# Fitting a nanobody to a Rieske domain protein

The nanobody covers a patch of β-strands and adjoining loops, where hydrophobic side chains lie among charged ones. This surface belongs to a Rieske domain-containing protein from Mortierellaceae, and the sequence may represent just one domain.

Target sequence: MIKVIEIPQPGRYPPQKRIAVSFFHNKWYAFINICPHQGSALSRGTMTDIEDMGIVWGAGVTCSLHSWTFDVSSGQSDSTRFVIDTHDVKEIDGHVFVSEKPKNGHIAGPRRDFGGREMN

Starting nanobody: DVQLVESGGGLVQPGGSLRLSCAASGRTSSISLTGWFRQAPGKEREFVVAITRGGYTLDAVSLEGRFTISRDNAKNTVYLQINSLRPEDTAVYYCASALKPIFIIPDYEGAYDYWGQGTLVTVSS

In silico complex, binder last:
Amino acid sequence: MIKVIEIPQPGRYPPQKRIAVSFFHNKWYAFINICPHQGSALSRGTMTDIEDMGIVWGAGVTCSLHSWTFDVSSGQSDSTRFVIDTHDVKEIDGHVFVSEKPKNGHIAGPRRDFGGREMN
Amino acid sequence: DVQLVESGGGLVQPGGSLRLSCAASGRTSSISLTGWFRQAPGKEREFVVAITRGGYTLDAVSLEGRFTISRDNAKNTVYLQINSLRPEDTAVYYCASALKPIFIIPDYEGAYDYWGQGTLVTVSS
Repeated sequence: MIKVIEIPQPGRYPPQKRIAVSFFHNKWYAFINICPHQGSALSRGTMTDIEDMGIVWGAGVTCSLHSWTFDVSSGQSDSTRFVIDTHDVKEIDGHVFVSEKPKNGHIAGPRRDFGGREMN
Repeated sequence: DVQLVESGGGLVQPGGSLRLSCAASGRTSSISLTGWFRQAPGKEREFVVAITRGGYTLDAVSLEGRFTISRDNAKNTVYLQINSLRPEDTAVYYCASALKPIFIIPDYEGAYDYWGQGTLVTVSS
């Protein structure tokens, strides 16, 4: 369901970056594989629709530990002021291209990645 | 068993243009992505632009579209056209190729399997 790409970054912080990648409702999504609450892997969570008044406005990932849901486009959540990094992803010629740089760097809010280590 | 050779670097004046070439040899049919990176003196190497086997291009937003990538499949050669050259474009330019993984991270250096030796571009008045 949710796949993980590991990006070793020798000599850089964080020394390991993990990007979760998911195909959900006919679209690819990519986001940092760390919940900012306690560092659990978001890949253990669930992709969900984000809806208001019965209208689906987007997609989210819900952390398995405390049920925080992050919008996988903006990286924002109604549950917390933390923002998760989200990444560009496109499928071209049978390959899935994922950007290393986050697409949502302009979105204000604290990021917390626990040094790239999975906690809990 | 892929070799990449860059050429076309040199000294140019600000506002000028330059075309770099990346000639590939060996097992070129396995290449799914070819990218250009550059390294200015005292700086880390940075992503410039990439092109897929099918012709889809991916570029660094900060370069404002001044860099255009193209390919000639008959010659196994990828070109980088650099327009409106500025002194800050002075760098060694490297081409790199990635083979056929399902997941490809075009702006990450570690995603590329083979690298050329680089060609120097100097922009000065």

All structures and binding outcomes here come from computational prediction, not measurement. Residues are numbered sequentially along each chain, without an antibody numbering scheme. Each step modifies the best design so far, called the parent.

## Step 1

What does S to A at position 32 do, where the CDR1 serine grazes target H95? Predicted binding is essentially unchanged, and the parent stays. Alanine rests against H95, while CDR3 gains some contacts and loses others.

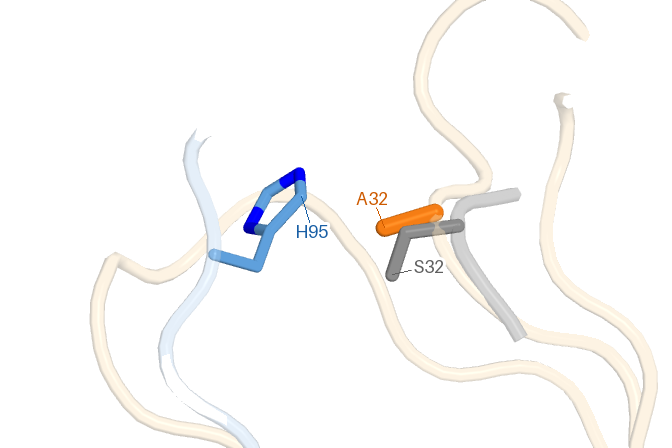
S to A at position 32 beside target H95, with the old side chain gray, the new one orange and the target blue. These views use one predicted model apiece and draw its polar contacts as dashes; the text follows the consensus of the predictions, so the two can differ.

## Step 2

What follows L to R at position 99, K to E at 100 and P to G at 101? In this CDR3 stretch, leucine has no steady contact, lysine brushes target H95, and proline's backbone hydrogen-bonds to it.

The modelled interface improves greatly, making this the parent. Binder E100 hydrogen-bonds to target H95, G101 keeps the backbone bond, and R99 has no steady partner. Binder D107 also gains a hydrogen bond to target S99. The added bonds or glycine's flexibility may help, but no substitution can be credited alone.

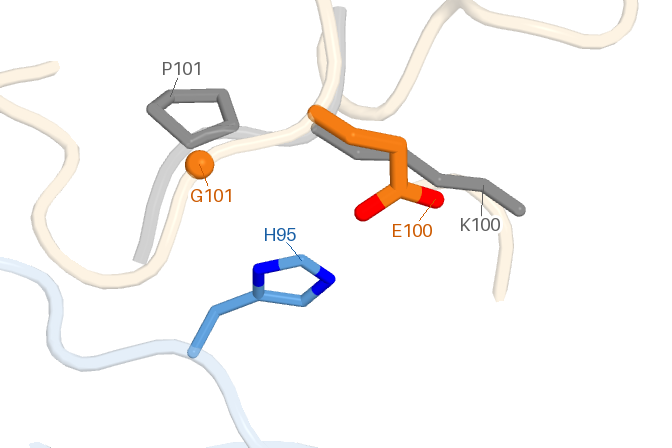
K to E at position 100 and P to G at 101, beside target H95.

## Step 3

How does S to A at position 32 fare in this parent, whose serine still only skims target H95? Predicted affinity rises, and alanine is carried forward. It sits against H95, and binder Y56 leans on target K90, although binder E100 loses its hydrogen bond. The methyl side chain's value apparently depends on the accompanying CDR3 sequence.

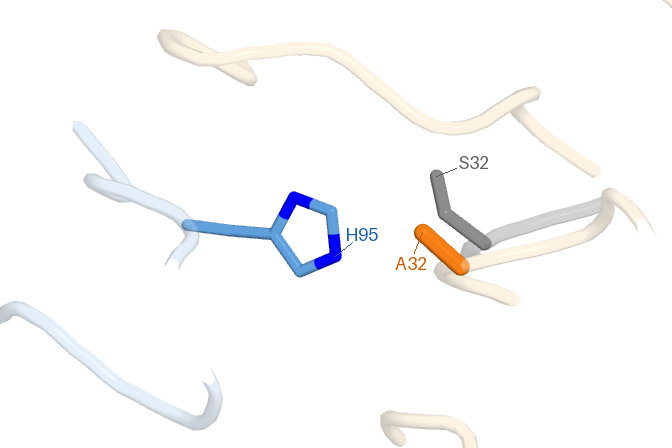
S to A at position 32, with target H95.

## Step 4

What about T to R at position 52 with I to H at 104? Both original residues touch target F97. The isoleucine also meets target H95 and pairs its backbone with V96 and V98.

Predicted binding is sharply reduced, and the parent stays. The variant cannot be placed reliably. Either a long, charged arginine or a polar histidine might suit the aromatic F97 surface poorly.

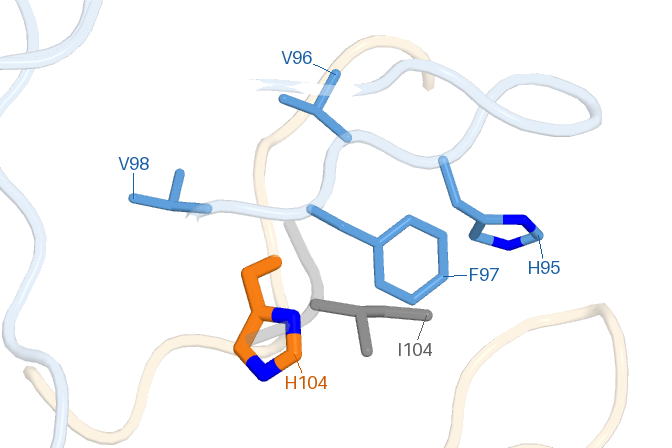
I to H at position 104, with target H95, V96, F97 and V98.

## Step 5

What comes of G to N at position 54, a CDR2 residue just within reach of target D93? Predicted affinity holds about level, so glycine stays. Asparagine makes fuller contact with D93, which seems to add little.

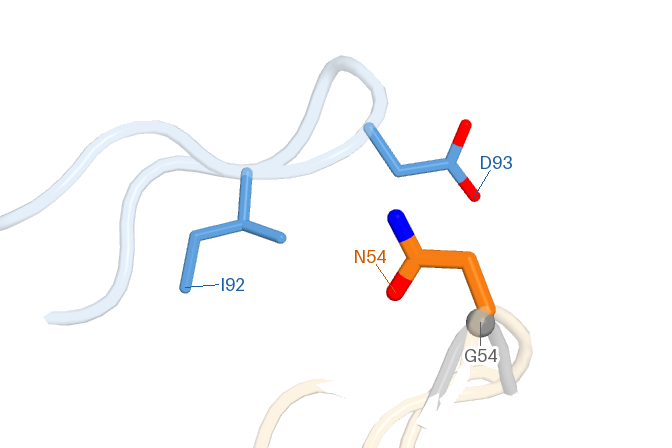
G to N at position 54, near target I92 and D93.

## Step 6

What happens with L to I at position 33, G to A at 101 and I to Y at 105? Leucine touches target F97, glycine's backbone bonds to target H95, and isoleucine contacts target I5, I7 and E100.

The modelled interface deteriorates markedly, and none is kept. The binder shifts: I33 still meets target F97, A101 loses the backbone bond, and Y105 lies against target D88, K90 and F97 through S99. New hydrogen bonds form, but binder A32, T52 and Y56 lose packing contacts. Those losses may matter, though the responsible substitution is unclear.

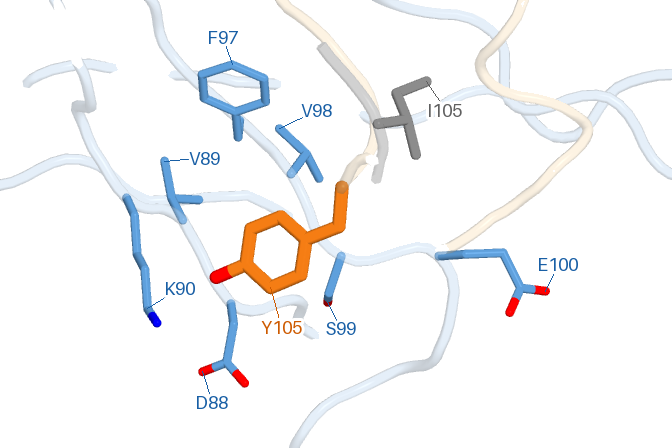
I to Y at position 105, with target D88, K90, F97 and their neighbours.

## Step 7

How does CDR3 respond to G to L at position 101, I to P at 105 and P to N at 106? Glycine bonds to target H95, isoleucine meets target I5, I7 and E100, and proline rests on target F97.

Predicted affinity falls steeply, leaving the parent in place. No dependable binding arrangement emerges. Removing glycine and relocating proline may distort the loop.

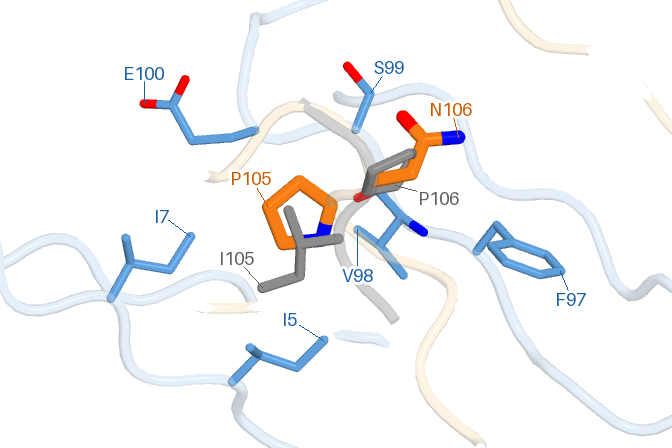
I to P at position 105 and P to N at 106, overlaid on the parent's pose near target I5, I7, F97 and E100.

## Step 8

What results from Y to S at position 56 with I to Y at 105? The original tyrosine lies against target K90 and I92, and the isoleucine against target I5, I7 and E100.

This variant is predicted to bind more tightly and becomes the parent. The binder shifts, placing Y105 against target K90, F97, V98 and S99, with a backbone bond to V98. Binder I104 now faces target I7 and E100. In CDR2, S56 touches target D93, while T52 and the G54 backbone hydrogen-bond to it.

A smaller residue at 56 may leave room for Y105 near target K90. Since step 6 also includes Y105, the accompanying substitutions evidently matter.

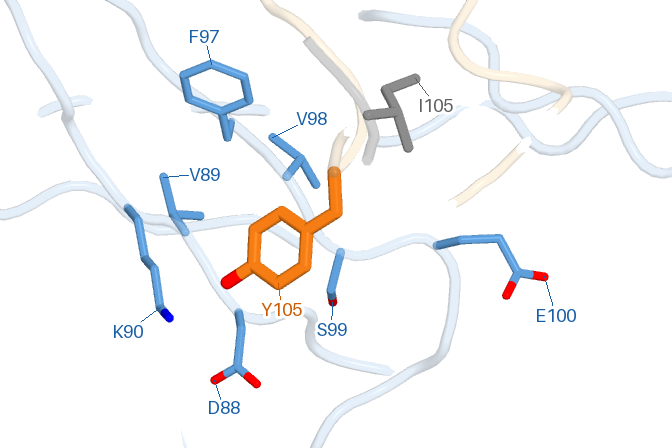
I to Y at position 105, with target K90, F97, V98 and S99.

## Step 9

What does I to H at position 104 do alone, with isoleucine now contacting target I7 and E100? Predicted binding is greatly reduced, so isoleucine stays. The variant's placement is uncertain, but a polar ring is probably a poor replacement for hydrocarbon beside I7.

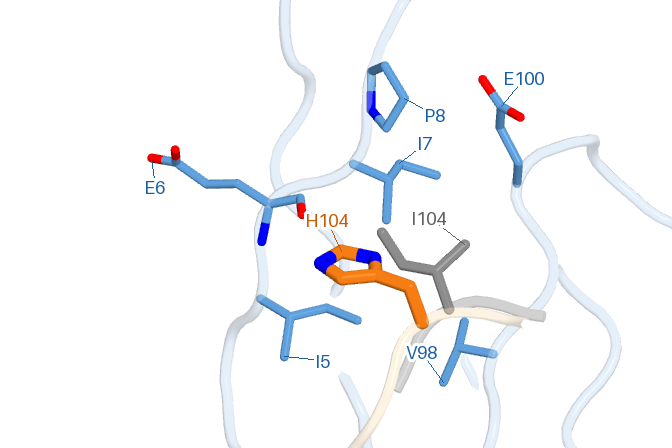
I to H at position 104, near target I5, I7 and E100.

## Step 10

What if A to V at position 32 accompanies S to A at 56? The parent's alanine lightly touches target H95, and its serine meets target D93.

The design is predicted to bind far more weakly and is set aside. Valine rests on H95, while A56 and T52 of the binder contact D93. These contacts do not explain the drop.

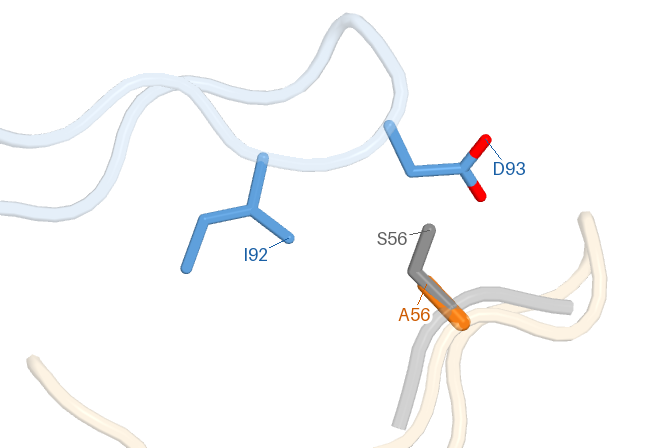
S to A at position 56, beside target I92 and D93.

## Step 11

How do Y to T at position 105 and Y to S at 108 fare? The first tyrosine covers target K90 and F97 through S99. The second touches target I7 and E100 and hydrogen-bonds to the P8 backbone.

The modelled interface deteriorates severely, and both tyrosines stay. No trustworthy complex emerges, possibly because small side chains cannot replace the broad ring surfaces.

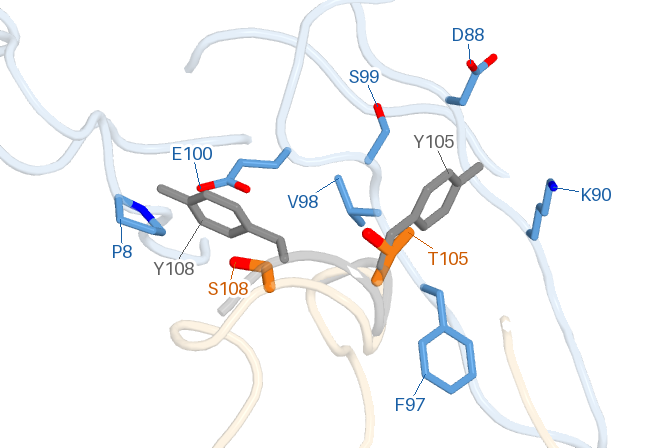
Y to T at position 105 and Y to S at 108, with target P8, K90, F97 and E100.

## Step 12

What is the effect of S to K at position 56, where serine touches target D93? Predicted binding is about the same, and serine remains. Lysine reaches target I92 as well as D93, but placing a positive charge near that acid brings no evident advantage.

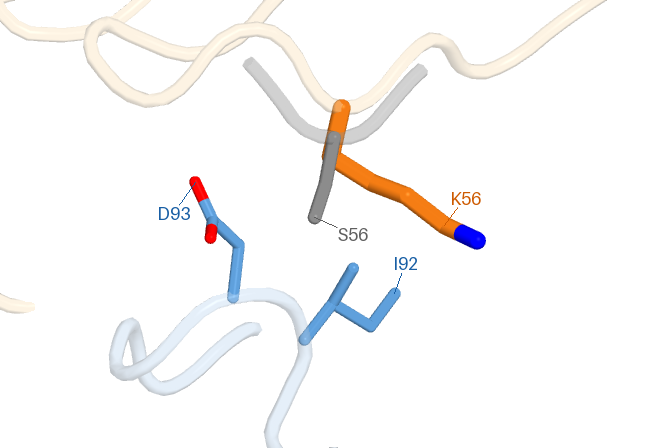
S to K at position 56, with target I92 and D93.

## Step 13

What follows Y to S at position 105, where tyrosine lies along target K90 and F97 through S99? Predicted affinity falls, so the parent stays. Serine keeps the backbone pairing with target V98 and adds a hydrogen bond to that backbone. This apparently cannot repay the lost packing.

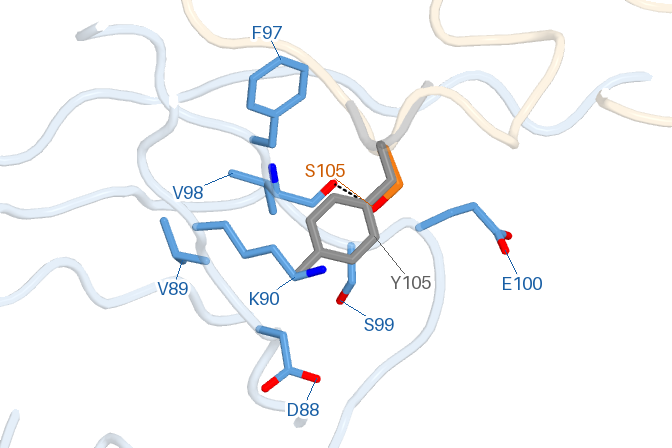
Y to S at position 105, near target K90, F97 and V98.

## Step 14

What about S to A at position 56 with I to N at 104? Serine contacts target D93, and isoleucine contacts target I7 and E100.

Predicted binding is strongly reduced, and neither is kept. The binder's position is unresolved. A polar residue at 104 is a plausible cause, as in step 9, although A56 also appears in step 10 and may contribute.

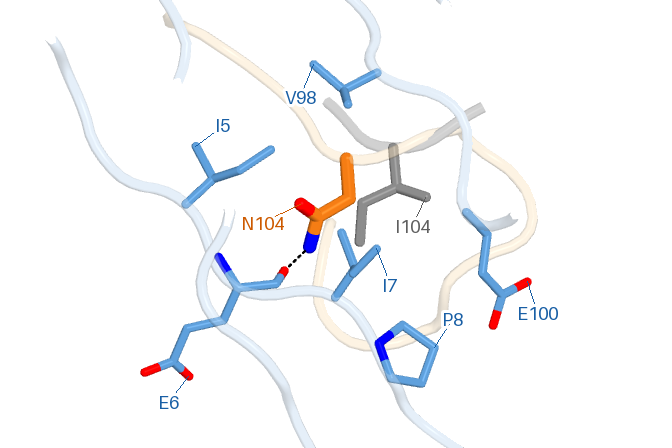
I to N at position 104, near target I5, I7 and E100.

## Step 15

What does L to F at position 33 do, where leucine rests against target F97? The modelled interface deteriorates substantially, and leucine stays. Phenylalanine still meets F97, but binder G54 and S56 lose their contacts with target D93. The larger ring may displace CDR2.

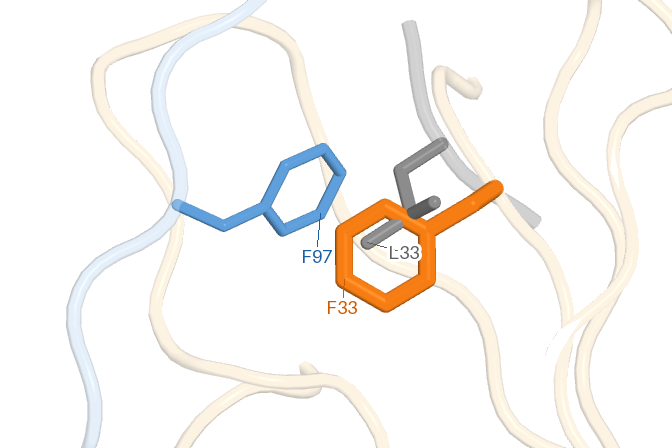
L to F at position 33, beside target F97.

## Step 16

How does Y to K at position 105 fare, replacing the residue against target K90 and F97 through S99? Predicted affinity falls sharply, and tyrosine is retained. The complex is too uncertain to assign contacts. Lysine removes the aromatic surface and may also be repelled by K90.

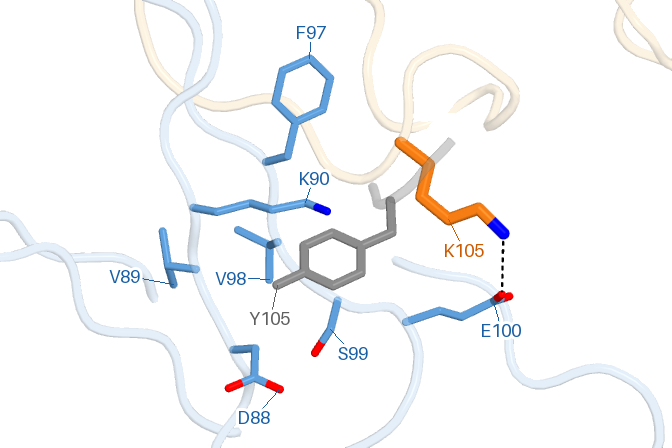
Y to K at position 105, with target D88, K90, F97 and S99.

## What this target wants from a binder

The best design comes from step 8 and is predicted to bind far more tightly than the start. It carries A32, S56, R99, E100, G101 and Y105.

Final nanobody: DVQLVESGGGLVQPGGSLRLSCAASGRTSSIALTGWFRQAPGKEREFVVAITRGGSTLDAVSLEGRFTISRDNAKNTVYLQINSLRPEDTAVYYCASAREGIFIYPDYEGAYDYWGQGTLVTVSS

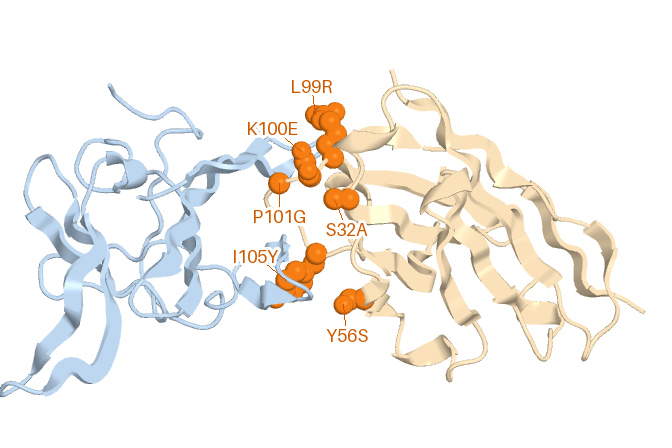
The final complex, with the target pale blue, the binder pale orange and side chains that differ from the start as orange spheres.

The predictions favor a CDR3 that pairs its backbone with the target strand at V96 and V98, here through binder F103 and Y105. Hydrophobic and aromatic side chains surround this pairing. Binder I102 covers target I5 and V21, binder I104 and Y108 meet target I7 and E100, and binder L33, F103, Y105 and P106 gather around target F97. CDR2 adds hydrogen bonds to target D93 through T52 and the G54 backbone.

On the binder, the favored choices are an aliphatic side chain at 104, tyrosine at 105 together with serine at 56, leucine at 33, and a small alanine at 32 alongside R99, E100 and G101. Asparagine at 54 and lysine at 56 are tolerated without clear gain. The predictions argue against polar replacements at 104, small or positively charged residues at 105, and a bulky ring at 33.